User: The target is a histidine phosphatase family protein from Pseudomonadota.

Target sequence: MKIVLMRHGQPELDLHSLKSQRFSSHDLGSLVLEYESSDLNFSTLPSEQAIKAAQGCNIAVSSQLPWAISSVRLLGVEEVHHVQKCFRESDLPYLNWQTPKLNFLCWAMIFRLCWLFGFAKNGEPIHEAKERARLGANYLSALANQHESVFLLGHGIMNRLIAKQLKSQGWKQTESTGESYWSYSVFEY

Starting minibinder: HPQDREDTMLALSFRAAAAGIRMYVRMAREEIRRRRGEFSDAELAARIDFADDLEAFADHMTRTAMDILAEVERMKAERRRRGQ

The two are predicted to dock like this:
Amino acid sequence: MKIVLMRHGQPELDLHSLKSQRFSSHDLGSLVLEYESSDLNFSTLPSEQAIKAAQGCNIAVSSQLPWAISSVRLLGVEEVHHVQKCFRESDLPYLNWQTPKLNFLCWAMIFRLCWLFGFAKNGEPIHEAKERARLGANYLSALANQHESVFLLGHGIMNRLIAKQLKSQGWKQTESTGESYWSYSVFEY
Amino acid sequence: HPQDREDTMLALSFRAAAAGIRMYVRMAREEIRRRRGEFSDAELAARIDFADDLEAFADHMTRTAMDILAEVERMKAERRRRGQ
Repeated sequence: MKIVLMRHGQPELDLHSLKSQRFSSHDLGSLVLEYESSDLNFSTLPSEQAIKAAQGCNIAVSSQLPWAISSVRLLGVEEVHHVQKCFRESDLPYLNWQTPKLNFLCWAMIFRLCWLFGFAKNGEPIHEAKERARLGANYLSALANQHESVFLLGHGIMNRLIAKQLKSQGWKQTESTGESYWSYSVFEY
Repeated sequence: HPQDREDTMLALSFRAAAAGIRMYVRMAREEIRRRRGEFSDAELAARIDFADDLEAFADHMTRTAMDILAEVERMKAERRRRGQ
């Protein structure tokens, strides 16, 4: 049995434009919505190795976000068999306060760090994200038992949490290509 | 170039923060090792898991900083080729 966890490609939202703009924490909600509604940036393509890893699985699973679905299509996988919100990224928490302005990368780092300490305003607390990852790992394990091989197109943080759960269940990680866009890990039981 | 300076300072800030987080992780792991007999198995697992999460976050910060610096160098090289 095999499970492949892959991170989506780079979203279209221009990271350079975000570096040049500064935001109060209050403004992050609308920015997150804009980011979540963007599609892929096609300037960063998956490797032949990533394409083979995805196409080599009998079942394709994806989160519901547009760029996750577009990522599966770009890998040449003709059908996403399951689309599940369970595999969505862990929401970036933030405060609704007017604050001094910082660029988006600064806010993302600050609030993601706060999230590790239990901060969850406007988002999902870390303990619920870990439980969702446990349920997701069980879902993928059941599909792999039924279909032999399963490919998940998901997100960086959630894939990391799912990988920890798979390892705790006795899955062996046989391959990892890192944590960048289009990176993947292979688990065998 | 003013944008290059801002991007470099941001990257250096991320590197400094990551170094601070790694120092905290080192201290937390030494505390776990030193006080292991005082913790239940569940408490121990939770403390190890938290340290691992912080280390992964520090690695993410370092990678992001490296990507920013690489982009700055690419932009400098491009401007030199154009005579700007």

Advisor: All structures and binding effects here are computed, and only experiments could confirm them.

User: Binder D49, on helix 2, forms salt bridges with target K130 and K164. Before I put D49A on the order sheet, tell me: does it hurt binding?

Advisor: Yes, predicted binding suffers badly, and the starting sequence remains the working design. The variant has no reliable placement on the target. Alanine removes the carboxylate, so pairing with those lysines is probably an important anchor.

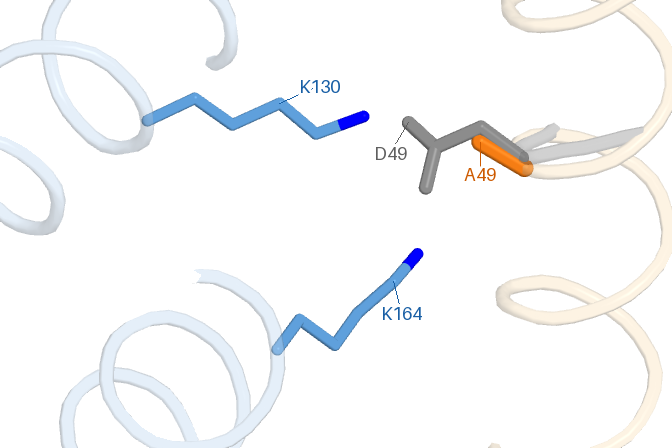
D49A laid onto the earlier pose, with the old side chain gray, the new one orange, and target K130 and K164 blue. In every panel, a dashed line is a polar contact in that particular model; some don't hold up in repeat predictions, and the text doesn't count them.

User: Next door, binder F50 rests against target L116 and F117. Say what F50I does to the interaction.

Advisor: It loosens the predicted interaction, so F50 stays. Isoleucine makes no consistent target contact, although binder L54 now meets target F117. The shorter, branched side chain may not reach this hydrophobic patch as the ring does.

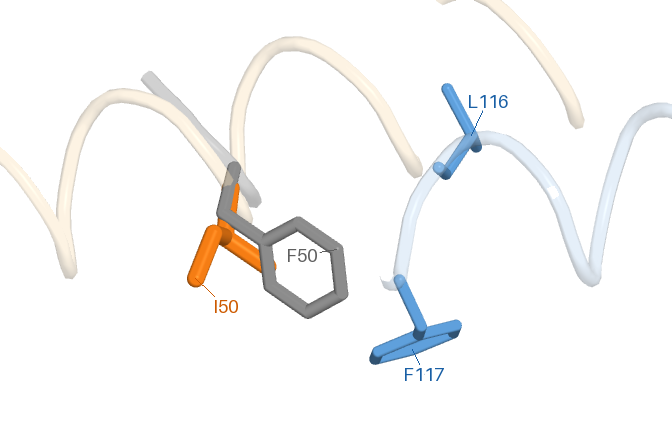
F50I beside target L116 and F117.

User: Binder F57, on helix 2, sits among target M109, R112, L113 and L116. Assume F57L were introduced. Is binding predicted to drop?

Advisor: Yes, it's predicted to drop sharply, and the edit is left out. No dependable bound arrangement emerges. Leucine is hydrophobic too, which suggests that the ring's size or flat shape matters against this target helix.

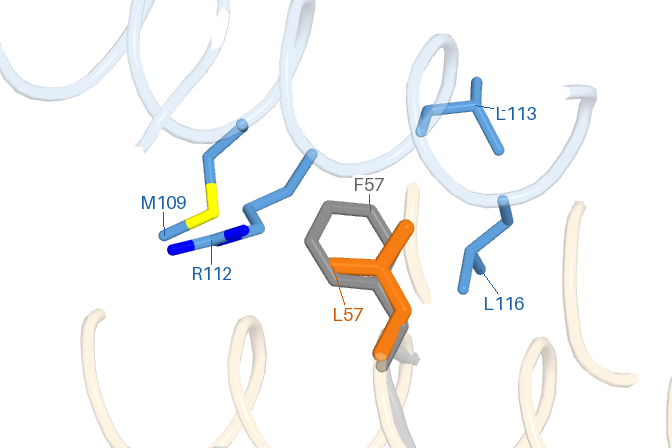
F57L with target M109, R112, L113 and L116.

User: On helix 1, binder D7 lies against target K19 and forms a salt bridge with it. Quick sanity check on D7R: gain, loss, or wash?

Advisor: A large predicted loss, so D7 stays. Where the variant would sit is uncertain. Reversing the charge likely turns attraction to the lysine into repulsion, and arginine's bulk may add to the trouble.

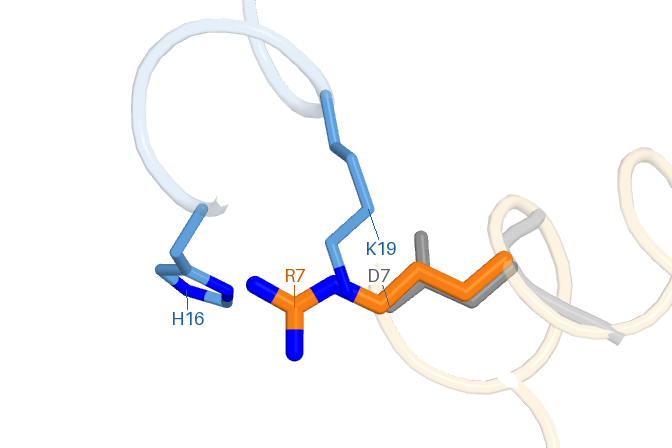
D7R laid onto the earlier pose, near target H16 and K19.

User: Back to binder D49 and its salt bridges to target K130 and K164. Could you tell me how binding shifts, if at all, with D49Q?

Advisor: It shifts far downward in the prediction, and the working design is unchanged. The modelled complex is too uncertain to read contacts from. Glutamine can hydrogen bond but is neutral, like alanine, so these lysines seem to need a negative partner.

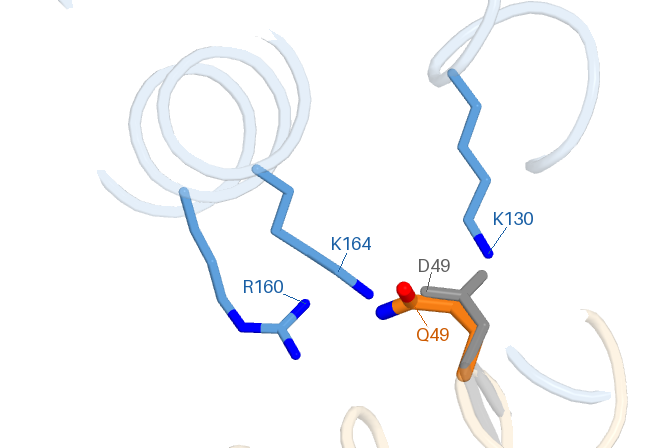
D49Q laid onto the earlier pose, with target K130, R160 and K164.

User: Binder L10, on helix 1, only grazes target N103, L105 and C106. Before I order L10Q, does it hurt binding?

Advisor: No, it's actually predicted to help, and L10Q enters the working design. Q10 hydrogen bonds to target N103 and rests against C106. Elsewhere, binder L54 picks up target F117 and binder T64 picks up target L105, while binder A56 loses contact with target R160. The amide probably helps by giving the asparagine a polar partner, which leucine cannot be.

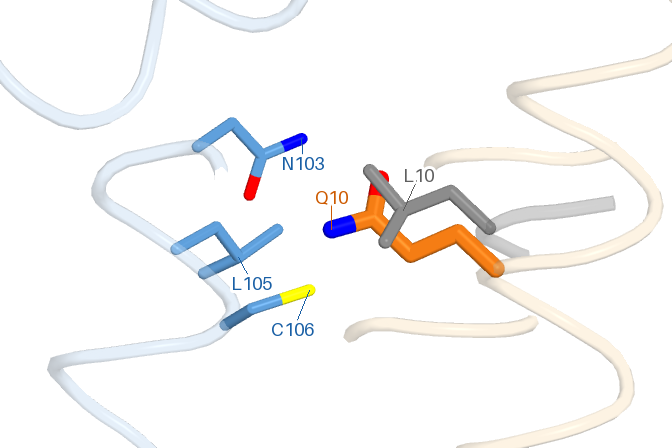
L10Q with target N103, L105 and C106.

User: Binder D52, on helix 2, hardly reaches target K164. Say what D52E does to the interaction.

Advisor: It tightens the modelled interaction, so the working design becomes L10Q/D52E. E52 forms a salt bridge with target K164. The charge is the same, but the extra methylene likely brings it within range of the lysine.

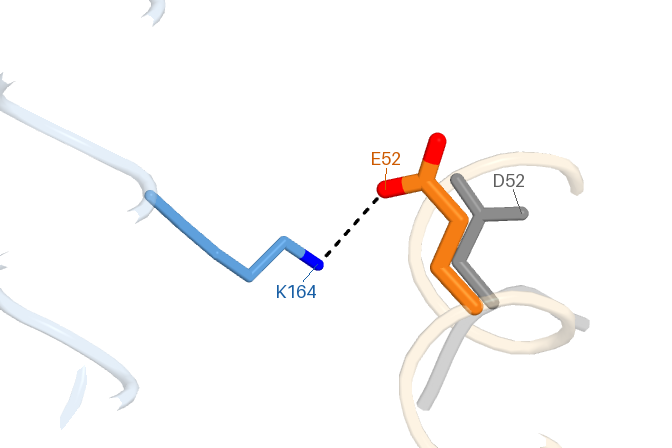
D52E beside target K164.

User: Binder F57 still nestles against target M109, R112, L113 and L116. Assume F57V were introduced. Is binding predicted to drop?

Advisor: Yes, a steep drop is predicted, and F57 is retained. The variant finds no convincing position on the target. Valine is probably too small to cover this surface, and its beta branching is also poorly suited to a helix.

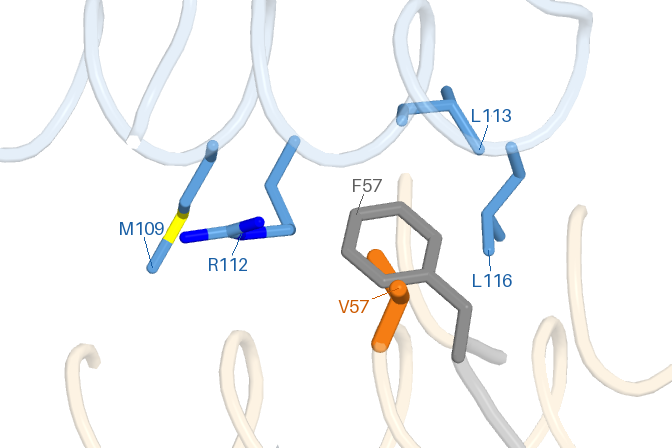
F57V with target M109, R112, L113 and L116.

User: In the working design, F14 on helix 1 contacts target L105, C106 and M109. Quick check on F14L: gain, loss, or wash?

Advisor: A predicted loss, so F14 stays. Leucine keeps only target M109, and binder M61 loses its own contact with that methionine. The broad ring apparently spans this nonpolar patch and may support the packing around it.

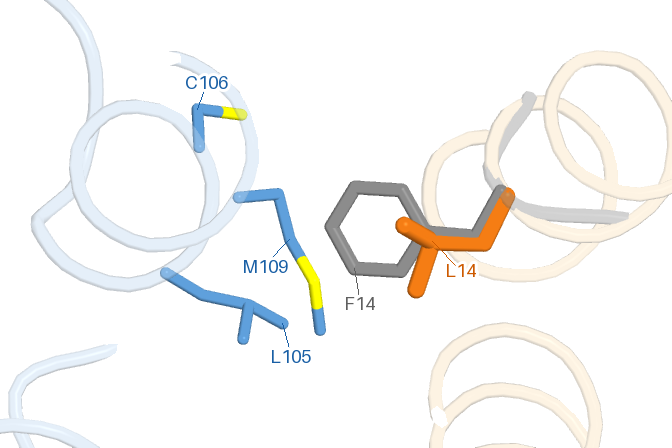
F14L with target L105, C106 and M109.

User: Binder F50 leans on target L116 and F117. Would it be possible to tell me how binding shifts, if at all, with F50Y?

Advisor: Computed binding shifts downward, and the edit is set aside. Tyrosine keeps those contacts and adds a hydrogen bond to the backbone of target L116, so the contacts don't explain the decline. The hydroxyl might cost more in crowding or lost hydration than its bond repays.

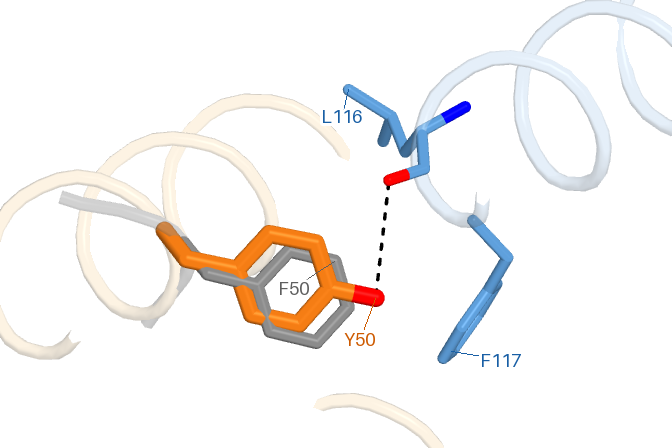
F50Y beside target L116 and F117.

User: F50H replaces that same binder phenylalanine against target L116 and F117. Before it goes on the order sheet, does it hurt binding?

Advisor: No, predicted binding improves, making the working design L10Q/F50H/D52E. H50 contacts only target F117, and binder Y24 now touches F117 as well. Since isoleucine and tyrosine both fare worse than phenylalanine, a compact, flat ring may fit best, perhaps by leaving room for Y24.

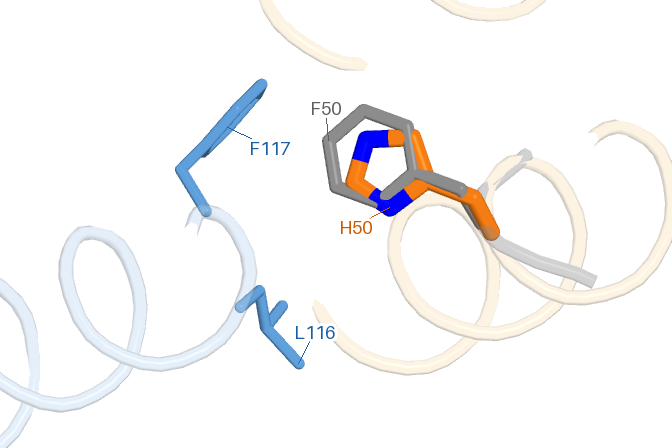
F50H beside target L116 and F117.

User: Binder I68, farther along helix 2, just brushes target L105 in the working design. Say what I68N does to the interaction.

Advisor: Nothing notable; the predicted interaction holds, and I68 is kept. Asparagine also only skims target L105. This position seems too peripheral for a switch from nonpolar to polar to matter much.

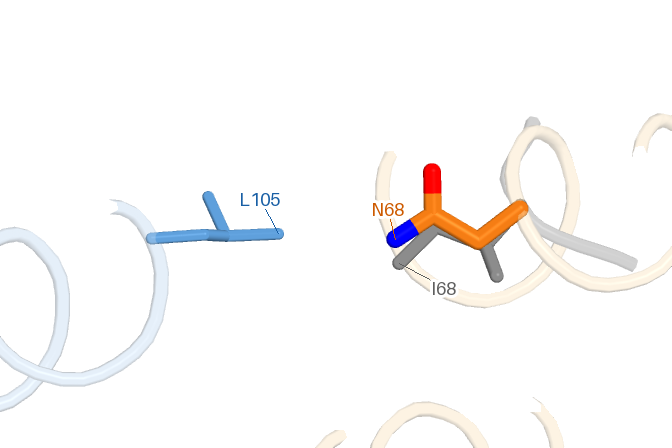
I68N near target L105.

User: Binder R63, on helix 2, lies along target E179 and forms a salt bridge with it. Assume R63M were introduced. Is binding predicted to drop?

Advisor: No, it's predicted to stay about level, and the edit isn't carried forward. Methionine still touches target E179 without the charge pairing, and binder D53 loses its salt bridge to target R160. Those bridges may add little net benefit, or methionine's packing may compensate.

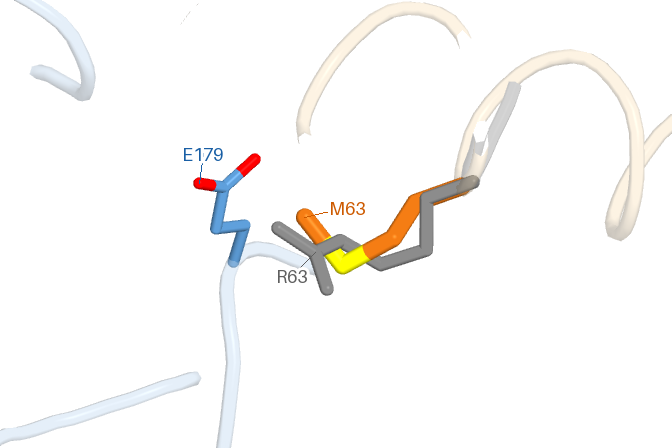
R63M beside target E179.

User: Back to binder F57, seated against target M109, R112, L113 and L116. Sanity check on F57I: gain, loss, or wash?

Advisor: A heavy predicted loss, so the working design keeps F57. There is no trustworthy bound structure to inspect. Isoleucine fares like leucine and valine, suggesting that smaller aliphatic side chains cannot replace the aromatic face.

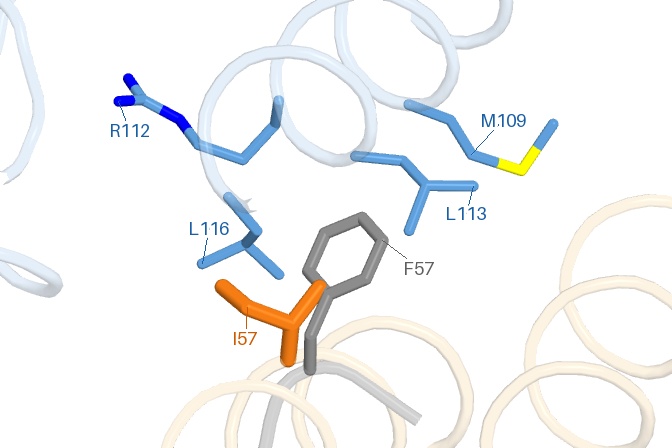
F57I with target M109, R112, L113 and L116.

User: Binder T64, on helix 2, touches target L105 and M109. Could you tell me how binding shifts, if at all, with T64S?

Advisor: It doesn't shift appreciably in the prediction, and T64 stays. Serine retains only a glancing contact with target M109, so the packing supplied by threonine's methyl group appears to contribute little.

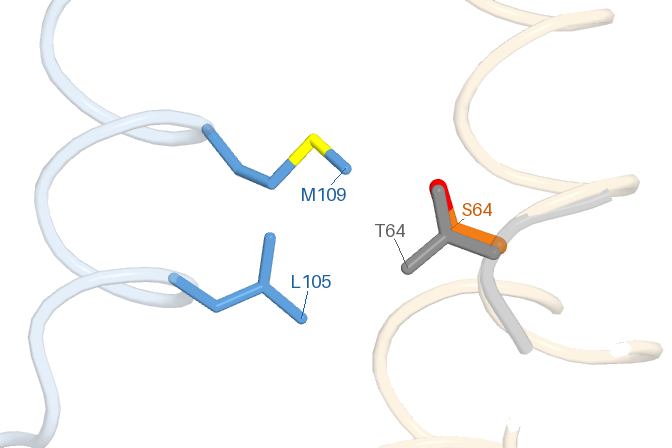
T64S with target L105 and M109.

User: Which design comes out best overall?

Advisor: L10Q/F50H/D52E, which is predicted to bind far better than the start and has a confidently modelled interface.

Its sequence: HPQDREDTMQALSFRAAAAGIRMYVRMAREEIRRRRGEFSDAELAARIDHAEDLEAFADHMTRTAMDILAEVERMKAERRRRGQ

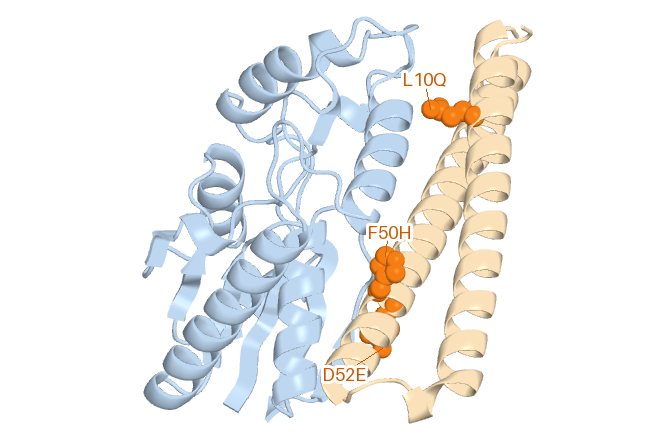
The whole final complex, with the target pale blue, the binder pale orange, and the L10Q/F50H/D52E side chains as orange spheres.

User: What does this target want from a binder?

Advisor: The predictions favor acidic side chains facing the target's basic patch of K130, R160 and K164. That means aspartate at binder position 49 and the longer glutamate at 52. Binder D53 also pairs with this patch, though no edit tests it.

They also favor rings against the target's hydrophobic helix: binder F57 against target M109, R112, L113 and L116, binder F14 across target L105, C106 and M109, and a compact histidine at binder position 50 beside target F117. On helix 1, binder Q10 offers a hydrogen bond to target N103, and binder D7 sits against target K19, although the final model shows no salt bridge there.

The predictions argue against neutralizing binder D49, putting arginine at 7, trading F14 or F57 for smaller aliphatic residues, or using isoleucine or tyrosine at 50. Binder positions 63, 64 and 68 look more forgiving, accepting methionine, serine and asparagine respectively with little change in expected binding.